Editing an antibody against a fungal MADS-box protein

The target is a MADS-box domain-containing protein from Pleosporales, and the sequence may cover just one domain: MTPTSRQALPHTRSRRAANNNFQKLTKTLHQKLTKLCLEYDTQVYFLAYRNGRFSGFVSANEAGQPWLPPGQETLVGLTHY

The starting antibody Fv, numbered sequentially along each chain: VH: QVQLVQSGAEVKKPGSSVKVSCKASGGTYYNYAFSWVRQAPGQGLEWMGWIVLIDGDTNYAQKFQGRVIITADESSNTAYMELNSLKSEDTAVYYCAKRPLAALLEDGKPPPPAKPIWGQGTMVTVSS VL: DIVLTQTPLSLPVSLGDQASISCRSSQSLLSSNGNNRLHWYLQKPGQSPKLLIYKASNRFSGVPDRFSGSGSGTDFTLKISRVEAEDLGVYFCSQSRPYSPPTFGAGTKLELK

In silico complex, binder last:
């Protein structure tokens, strides 16, 4: 009788470990960004693209409204010479 | 609809402790701070402390340092306030309040605004 | 701690009157971003406080436009242009200056003459 354990593919294990590490690092980042918002009165918009998906974090004001940064076209205009 | 539901009224003897809970329903996409504020009968509002839900970071008013413990359970979206060594002066309505701090973007989009809200209050009476 | 001093502590009115409530702060509430970190709440009898005005002058959702907030730095005012019965109760100012614990004014009771 032969053992029939399936060996996990190296790529699959590495991808799961990378995703778990990404989630842990992302939570730590959100904790630090929250501290910036509270302690330094900072408005934050953070956007990431990974694995075909957008994710991110945005600060909220006292009325619970998410802060929306200026559009990219407006931001380019702010660097006038 | 988001609500804050606090645990029920308590009658306590001097020298004992009380632990009040504050459970939020809804608000899945937001990270919150939970504040505890009390109001003695006929008096104004007194901030006791807060907890930031995502990291459990606390901040206490100096008056309550050493007597108050604020905790939270992120998975159940519940905050707790424990006040030790109770005195008759601690007779008050204890409110929790939550304020949204930040939101997770879903597919790059912010969620709808979330109102800051207060719980219904928990009366704690300290008498011999 | 930042002390907020409200005046008056009691404000008797008739319905339809204008009402004005002052809140003075022991320290400036103006942040480096130009935001005044001063807020106004109304507490009706038997109820928890409700937000009316945030960052000095912004009306919260559903608050009638007869309420207005003004001021900057250390001096702030809440005005009610025509008092209605639903406006009766206790008004609190509150501050959220970074690196300071939040504090509240003592309250102003708006009541009928």
């Amino acid at each position: 009788m032969t053992p029939t354990s399936r060996q996990a593919l190296p790529h699959t294990r590495s991808r799961r470990a990378a995703n778990n590490n990404f989630q842990k690092l992302t939570k730590t980042l959100h904790q630090k960004l929250t501290k910036l918002c509270l302690e330094y009165d900072t408005q934050v918009y953070f956007l990431a693209y990974r694995n075909g998906r957008f994710s991110g974090f945005v600060s909220a004001n006292e009325a619970g409204q998410p802060w929306l940064p200026p559009g990219q076209e407006t931001l380019v205009g702010l660097t006038h010479y | 609809q988001v609500q804050l539901v606090q645990s029920g009224a308590e009658v306590k003897k001097p020298g004992s402790s009380v632990k009040v809970s504050c459970k939020a329903s809804g608000g899945t996409y937001y990270n919150y701070a939970f504040s505890w504020v009390r109001q003695a009968p006929g008096q104004g509002l007194e901030w006791m402390g807060w907890i930031v839900l995502i990291d459990g970071d606390t901040n206490y008013a100096q008056k309550f340092q050493g007597r108050v413990i604020i905790t939270a359970d992120e998975s159940s979206n519940t905050a707790y306030m424990e006040l030790n060594s109770l005195k008759s002066e601690d007779t008050a309505v204890y409110y929790c309040a939550k304020r949204p701090l930040a939101a997770l973007l879903e597919d790059g989009k912010p969620p709808p605004p979330a109102k800051p809200i207060w719980g219904q209050g928990t009366m704690v009476t300290v008498s011999s | 701690d930042i002390v907020l001093t409200q005046t008056p502590l009691s404000l008797p009115v008739s319905l339809g009157d204008q009402a004005s409530i002052s809140c003075r702060s022991s320290q400036s509430l103006l942040s480096s971003n130009g935001n005044n970190r001063l807020h106004w709440y109304l507490q009706k009898p038997g109820q928890s406080p409700k937000l009316l005005i945030y960052k000095a002058s912004n009306r919260f959702s559903g608050v009638p436009d007869r309420f207005s907030g003004s001021g900057s730095g250390t001096d702030f005012t809440l005005k009610i242009s025509r008092v209605e019965a639903e406006d009766l109760g206790v008004y609190f100012c509150s501050q959220s200056r970074p690196y300071s614990p939040p504090t509240f004014g003592a309250g102003t009771k708006l009541e009928l003459k």

All structures and binding changes here are computed predictions, not measurements.

The first mutant changes heavy isoleucine 54 to serine, heavy proline 116 to leucine and light tyrosine 99 to arginine. With these edits in place, predicted binding is about the same as for the starting design, which remains the current lead. Heavy Ser54 gives up isoleucine's hold on target His30 and Gln31, and heavy Leu116 loses target Ala63. Light Arg99 still lies against target Glu39 and Tyr40, hydrogen bonding to the Glu39 backbone instead of Tyr40. Gains and losses may be cancelling.

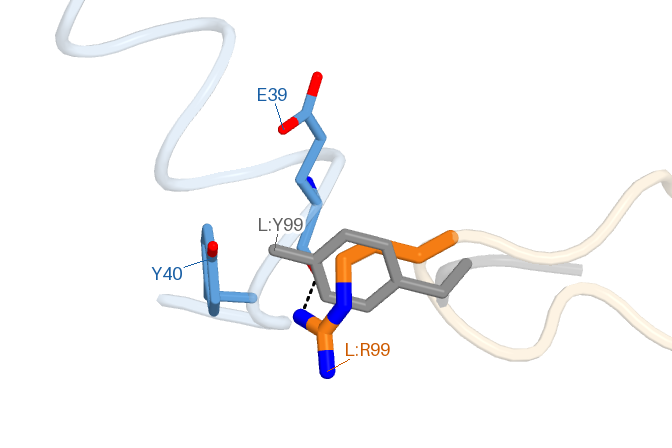
Light tyrosine 99 to arginine beside target Glu39 and Tyr40, with the old side chain gray, the new one orange and the target blue. In every panel, a dashed line is a polar contact in that particular model; only those that persist from model to model count as bonds in the text.

Next come heavy leucine 105 to glutamate, proline 113 to threonine and proline 116 to serine. Predicted affinity turns out far lower. The model cannot place this mutant reliably, so its contacts are unknown. Heavy Leu105, in CDR-H3, normally rests on target Tyr45, Gly56, Phe57 and Val58. A charge on that greasy surface is plausibly costly, but removing two prolines could also loosen the loop.

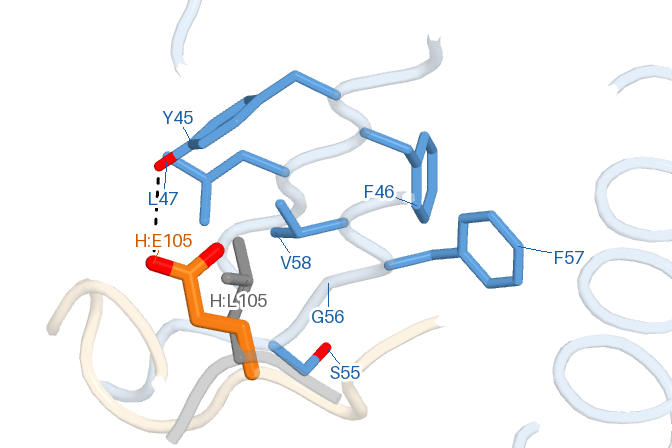
Heavy leucine 105 to glutamate, with target Tyr45 to Leu47 and Ser55 to Val58.

After heavy aspartate 57 to arginine, heavy arginine 99 to lysine and light asparagine 35 to tyrosine, predicted affinity is level with the current lead. The charge reversal at heavy 57 trades a salt bridge to target Lys35 for one to target Glu39, so this helix offers partners for either sign. Heavy Lys99 loses arginine's salt bridge to target Glu62, while light Tyr35 only grazes target Gln43. None of these edits is kept.

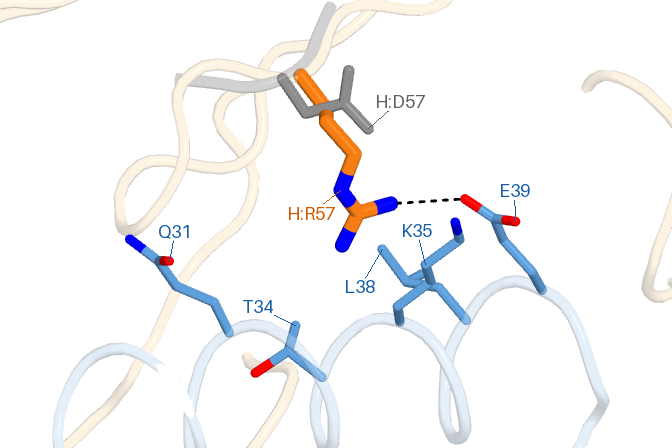
Heavy aspartate 57 to arginine, with target Gln31, Thr34, Lys35, Leu38 and Glu39.

With light tyrosine 54 changed to phenylalanine, modelled binding is about the same, and the current lead stays. This framework ring still sits against target Glu62 and Ala63, but without its hydroxyl it cannot hydrogen bond to target Gln65. That bond appears to add little.

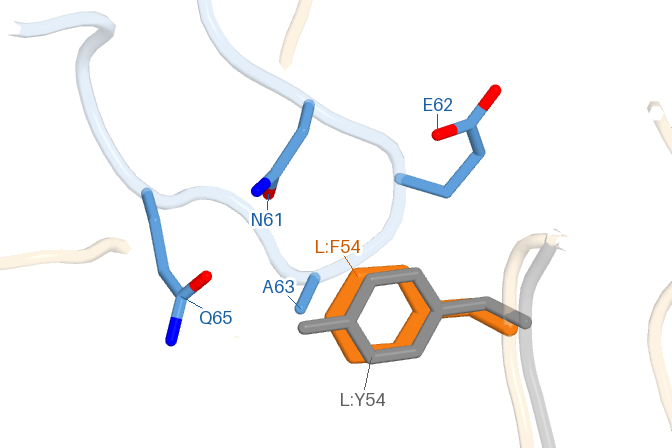
Light tyrosine 54 to phenylalanine, with target Asn61, Glu62, Ala63 and Gln65.

Following heavy leucine 104 to histidine, heavy leucine 105 to isoleucine and light arginine 37 to lysine, predicted affinity turns out higher, making this the current lead. Heavy Ile105 keeps leucine's contacts and adds target Leu47, while heavy Asp107 gains a backbone hydrogen bond to target Phe54. Isoleucine favors extended backbones, which may help CDR-H3 pair with the target strand. Heavy His104 has less contact with target His30, and light Lys37 preserves the salt bridges to target Asp41 and Glu62. No single edit can claim the gain.

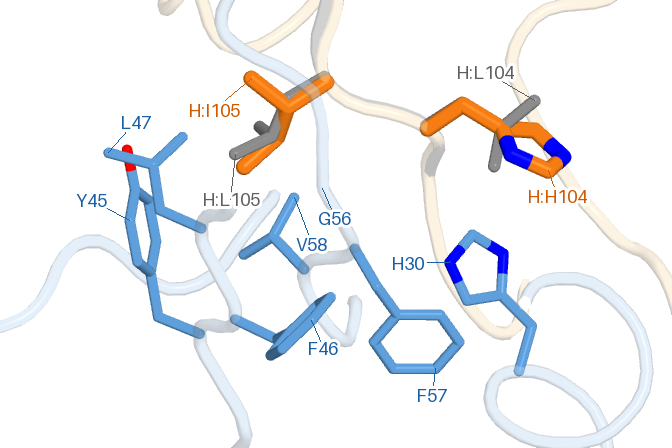
Heavy leucine 105 to isoleucine and leucine 104 to histidine, with target His30, Tyr45 to Leu47 and Gly56 to Val58.

After heavy aspartate 55 to serine, the binder is expected to match the current lead, and the edit is set aside. Serine still touches target Gln31, but heavy positions 55 and 57 both lose their salt bridges to target Lys35. These CDR-H2 charge pairs seem to be worth little, perhaps because water competes for them.

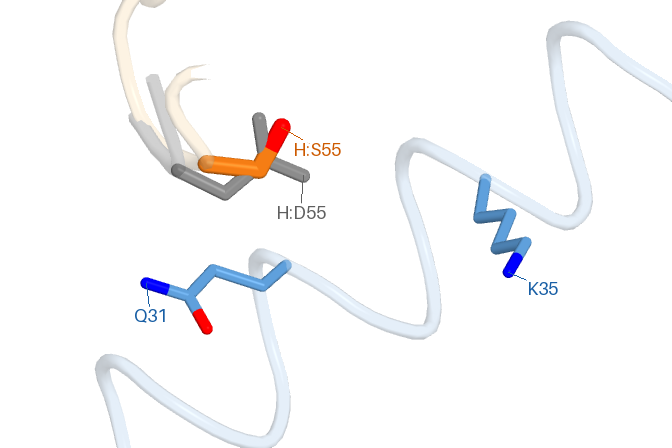
Heavy aspartate 55 to serine, with target Gln31 and Lys35.

With heavy proline 113 changed to tryptophan, heavy proline 116 to serine and light asparagine 33 to arginine, predicted binding is far weaker. Heavy Trp113 still meets target Gln65 and Pro66, and heavy Ser116 swaps contact with target Ala63 for a hydrogen bond to the Glu62 backbone. Light Arg33 loses asparagine's hydrogen bonds to target Asp41 and Gln43. These changes hardly explain so large a drop, and lost proline stiffness may contribute.

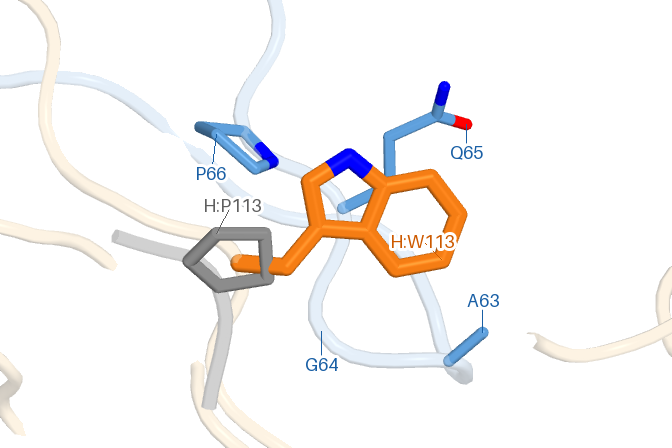
Heavy proline 113 to tryptophan, with target Ala63 to Pro66.

Following heavy isoleucine 54 to valine, computed affinity turns out lower. Valine keeps the backbone hydrogen bond to target Gln31 but no longer nestles against His30 and Gln31, suggesting that isoleucine's extra reach matters. Serine lost that packing too in the first mutant, where the accompanying edits may have masked the cost.

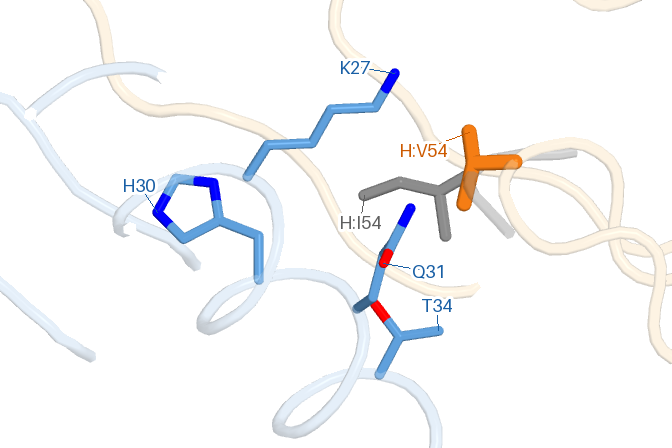
Heavy isoleucine 54 to valine, with target Lys27, His30, Gln31 and Thr34.

After heavy leucine 101 to isoleucine, heavy aspartate 107 to tyrosine and light phenylalanine 60 to aspartate, the binder shows a predicted loss in affinity. Heavy Ile101 retains the contacts with target Thr34, Leu38 and Ala60. Heavy Tyr107, however, cannot form aspartate's salt bridge to target Arg53, and light Asp60 scarcely reaches target Ala63, which phenylalanine covered. Either loss could be responsible.

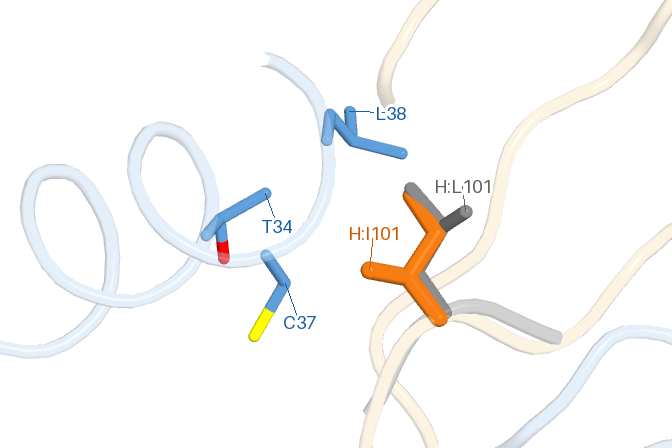
Heavy leucine 101 to isoleucine, with target Thr34, Cys37 and Leu38.

With light serine 96 changed to glycine, predicted binding is about the same, so the current lead stands. This CDR-L3 serine only brushes target Glu62, and glycine makes no lasting contact. There is apparently little here to lose.

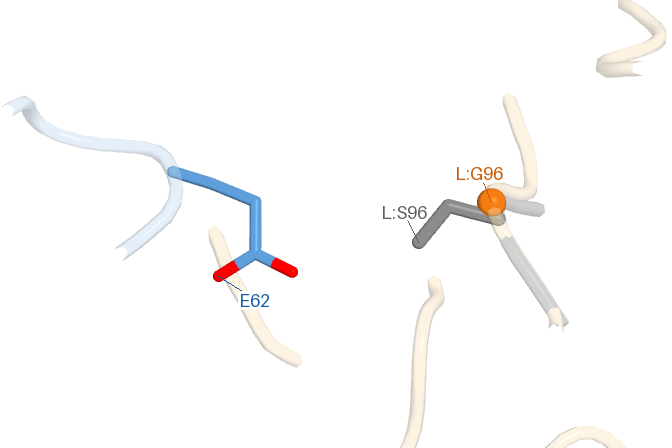
Light serine 96 to glycine, with target Glu62.

Following light asparagine 33 to leucine, modelled affinity turns out lower. Leucine still touches target Asp41 but cannot hydrogen bond to its backbone or to target Gln43. Nearby, light Asn35 also loses its bond to target Asp41. A greasy side chain in CDR-L1 probably suits this polar loop poorly.

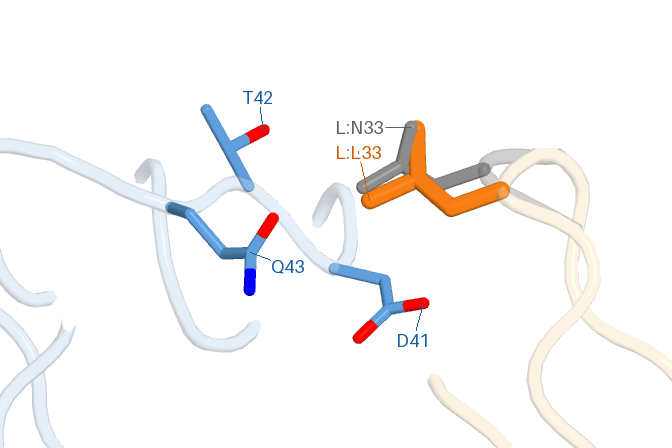
Light asparagine 33 to leucine, with target Asp41, Thr42 and Gln43.

After heavy aspartate 57 to tryptophan, heavy proline 113 to leucine and light phenylalanine 60 to lysine, a loss in affinity is predicted. Heavy Trp57 leans on target Lys35 and Glu39 without a salt bridge. Heavy Leu113 and light Lys60 largely let go of target Pro66 and Ala63, respectively, and heavy Ala114 loses its backbone bond to target Gly64. A looser grip on this target loop is a plausible cause.

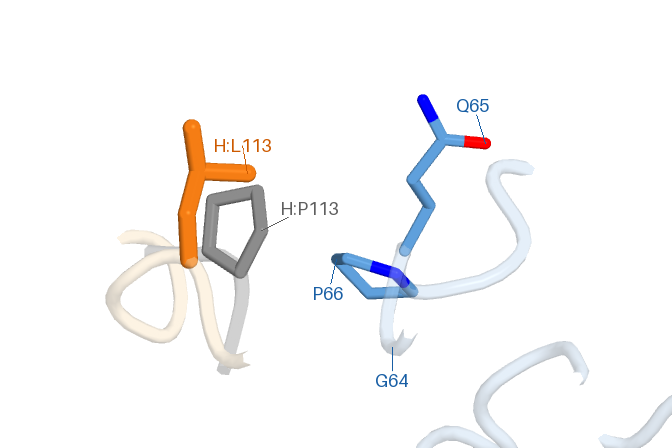
Heavy proline 113 to leucine, with target Gly64, Gln65 and Pro66.

With heavy isoleucine 54 changed to serine, heavy proline 116 to asparagine and light tyrosine 99 to glycine, predicted binding is weaker. Heavy Ser54 again sheds the packing on target His30 and Gln31, and heavy Asn116 trades target Ala63 for a bond to the Glu62 backbone. Light Gly99 abandons target Glu39 and Tyr40. The first mutant edited the same positions and held level, hinting that a long side chain at light 99 helps, though heavy 116 and the parent design also differ.

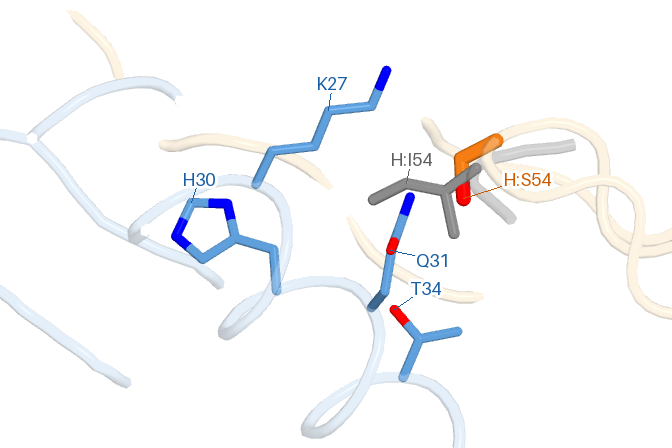
Heavy isoleucine 54 to serine, with target Lys27, His30, Gln31 and Thr34.

Following heavy alanine 103 to tyrosine, predicted affinity turns out higher, and this mutant becomes the current lead. Alanine offered only a backbone hydrogen bond to target Val58. Tyrosine keeps it, lays its ring against target Ala60, Gly64 and Pro66, and hydrogen bonds to the Gly64 backbone. Filling this space seems to outweigh the contacts heavy Ile105 loses with target Tyr45 and Phe57.

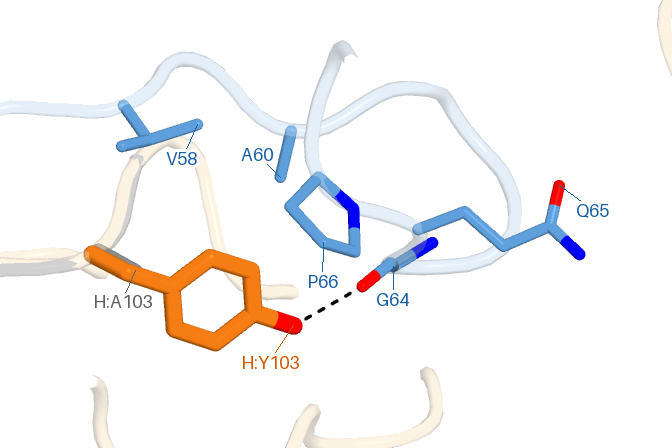
Heavy alanine 103 to tyrosine, with target Val58, Ala60, Gly64, Gln65 and Pro66.

After light serine 31 to arginine, asparagine 33 to arginine and tyrosine 99 to phenylalanine, predicted affinity is on a par with the current lead, which stays. Light Arg31 touches target Asp41 without serine's hydrogen bond, and light Arg33 makes no stable contact. Light Phe99 loses a hydrogen bond to target Glu39 but rests on both Glu39 and Tyr40. The Asn33 bonds therefore look dispensable in this combination, perhaps because added positive charge suits the acidic surroundings.

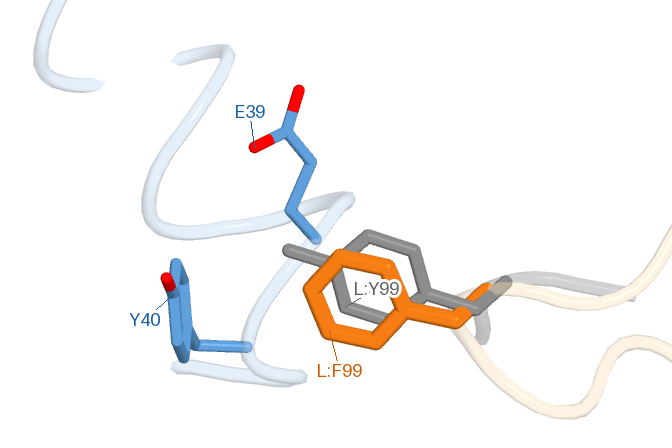
Light tyrosine 99 to phenylalanine, with target Glu39 and Tyr40.

With heavy asparagine 31 changed to isoleucine, heavy histidine 104 to leucine and light tyrosine 99 to arginine, predicted binding is stronger, and all three edits enter the current lead. Heavy Ile31, in CDR-H1, reaches target Phe57 where asparagine had no regular partner. Heavy Leu104, the original residue restored, keeps target His30 and also meets Phe57. Light Arg99 lies along target Glu39 and Tyr40 and bonds to the Glu39 backbone. Burying the phenylalanine is an appealing explanation, though the edits are not separated.

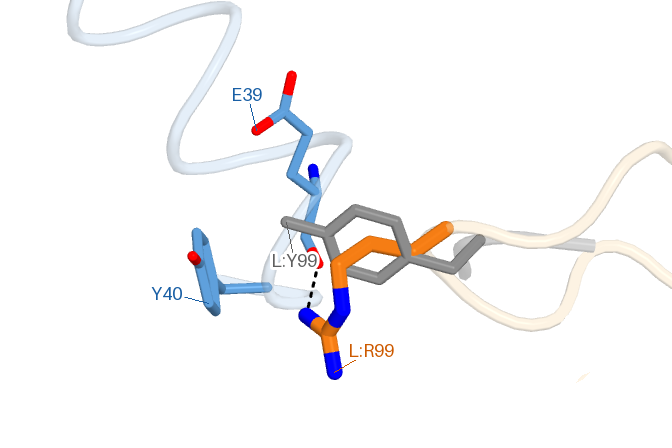
Light tyrosine 99 to arginine, with target Glu39 and Tyr40.

Following heavy leucine 101 to asparagine, tyrosine 103 to leucine and proline 116 to tryptophan, predicted affinity turns out far lower. Heavy Asn101 loses both the packing on target Leu38 and the backbone bond to target Ala60. Heavy Leu103 keeps target Val58 and Pro66 but gives up Ala60 and Gly64, and heavy Trp116 loses target Ala63. Weakening several CDR-H3 anchors at once probably accounts for the fall.

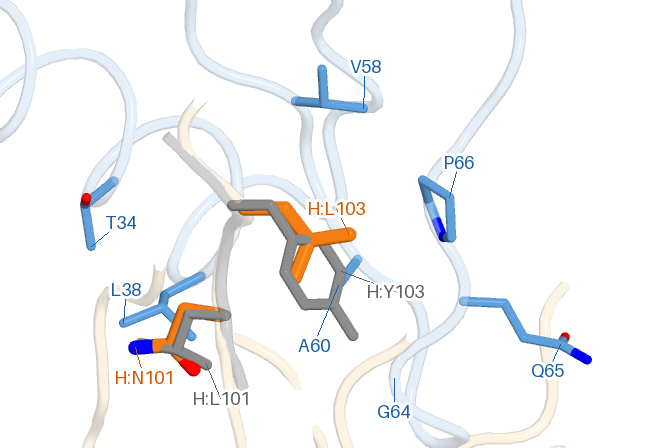
Heavy tyrosine 103 to leucine and leucine 101 to asparagine, with target Thr34, Leu38, Val58, Ala60 and Gly64 to Pro66.

The best design overall carries heavy asparagine 31 to isoleucine, alanine 103 to tyrosine and leucine 105 to isoleucine, plus light arginine 37 to lysine and tyrosine 99 to arginine. It is predicted to bind far better than the starting design, with a confidently modelled interface: VH: QVQLVQSGAEVKKPGSSVKVSCKASGGTYYIYAFSWVRQAPGQGLEWMGWIVLIDGDTNYAQKFQGRVIITADESSNTAYMELNSLKSEDTAVYYCAKRPLAYLIEDGKPPPPAKPIWGQGTMVTVSS VL: DIVLTQTPLSLPVSLGDQASISCRSSQSLLSSNGNNKLHWYLQKPGQSPKLLIYKASNRFSGVPDRFSGSGSGTDFTLKISRVEAEDLGVYFCSQSRPRSPPTFGAGTKLELK

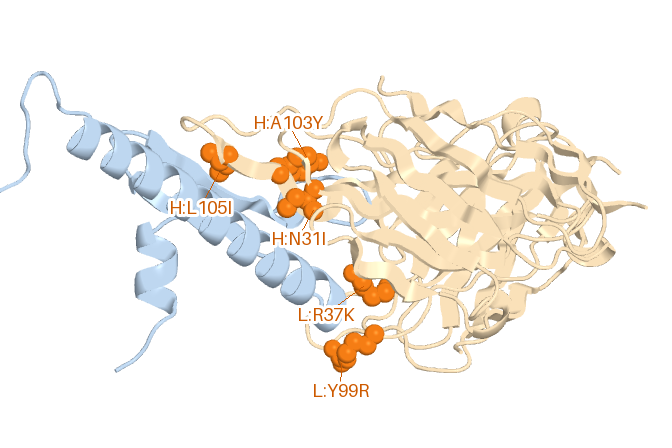
The final complex, with the target pale blue, the binder pale orange and side chains that differ from the start as orange spheres.

For this target, the predictions favor a CDR-H3 that pairs its backbone with target Phe54, Gly56, Val58 and Ala60. Tyrosine at heavy 103, reaching into the target's Gly64 loop, is the one gain traced to a single edit. Around it, the favored side chains are hydrophobic: heavy 101 on target Leu38, heavy 105 near Leu47 and Val58, heavy 31 and 104 on Phe57, and a full-length isoleucine at heavy 54 against His30 and Gln31. On the acidic side, the predictions favor polar residues in CDR-L1, a positive charge at light 37 between target Asp41 and Glu62, and a long side chain such as arginine at light 99.

They argue against shortening heavy 54 or putting leucine at light 33. On evidence from combined edits only, they also discourage polar residues at heavy 101 and 105, and replacing heavy Pro113, Pro116, Asp107 or light Phe60. The salt bridges to target Lys35 and the side chain of light Ser96 appear to matter much less.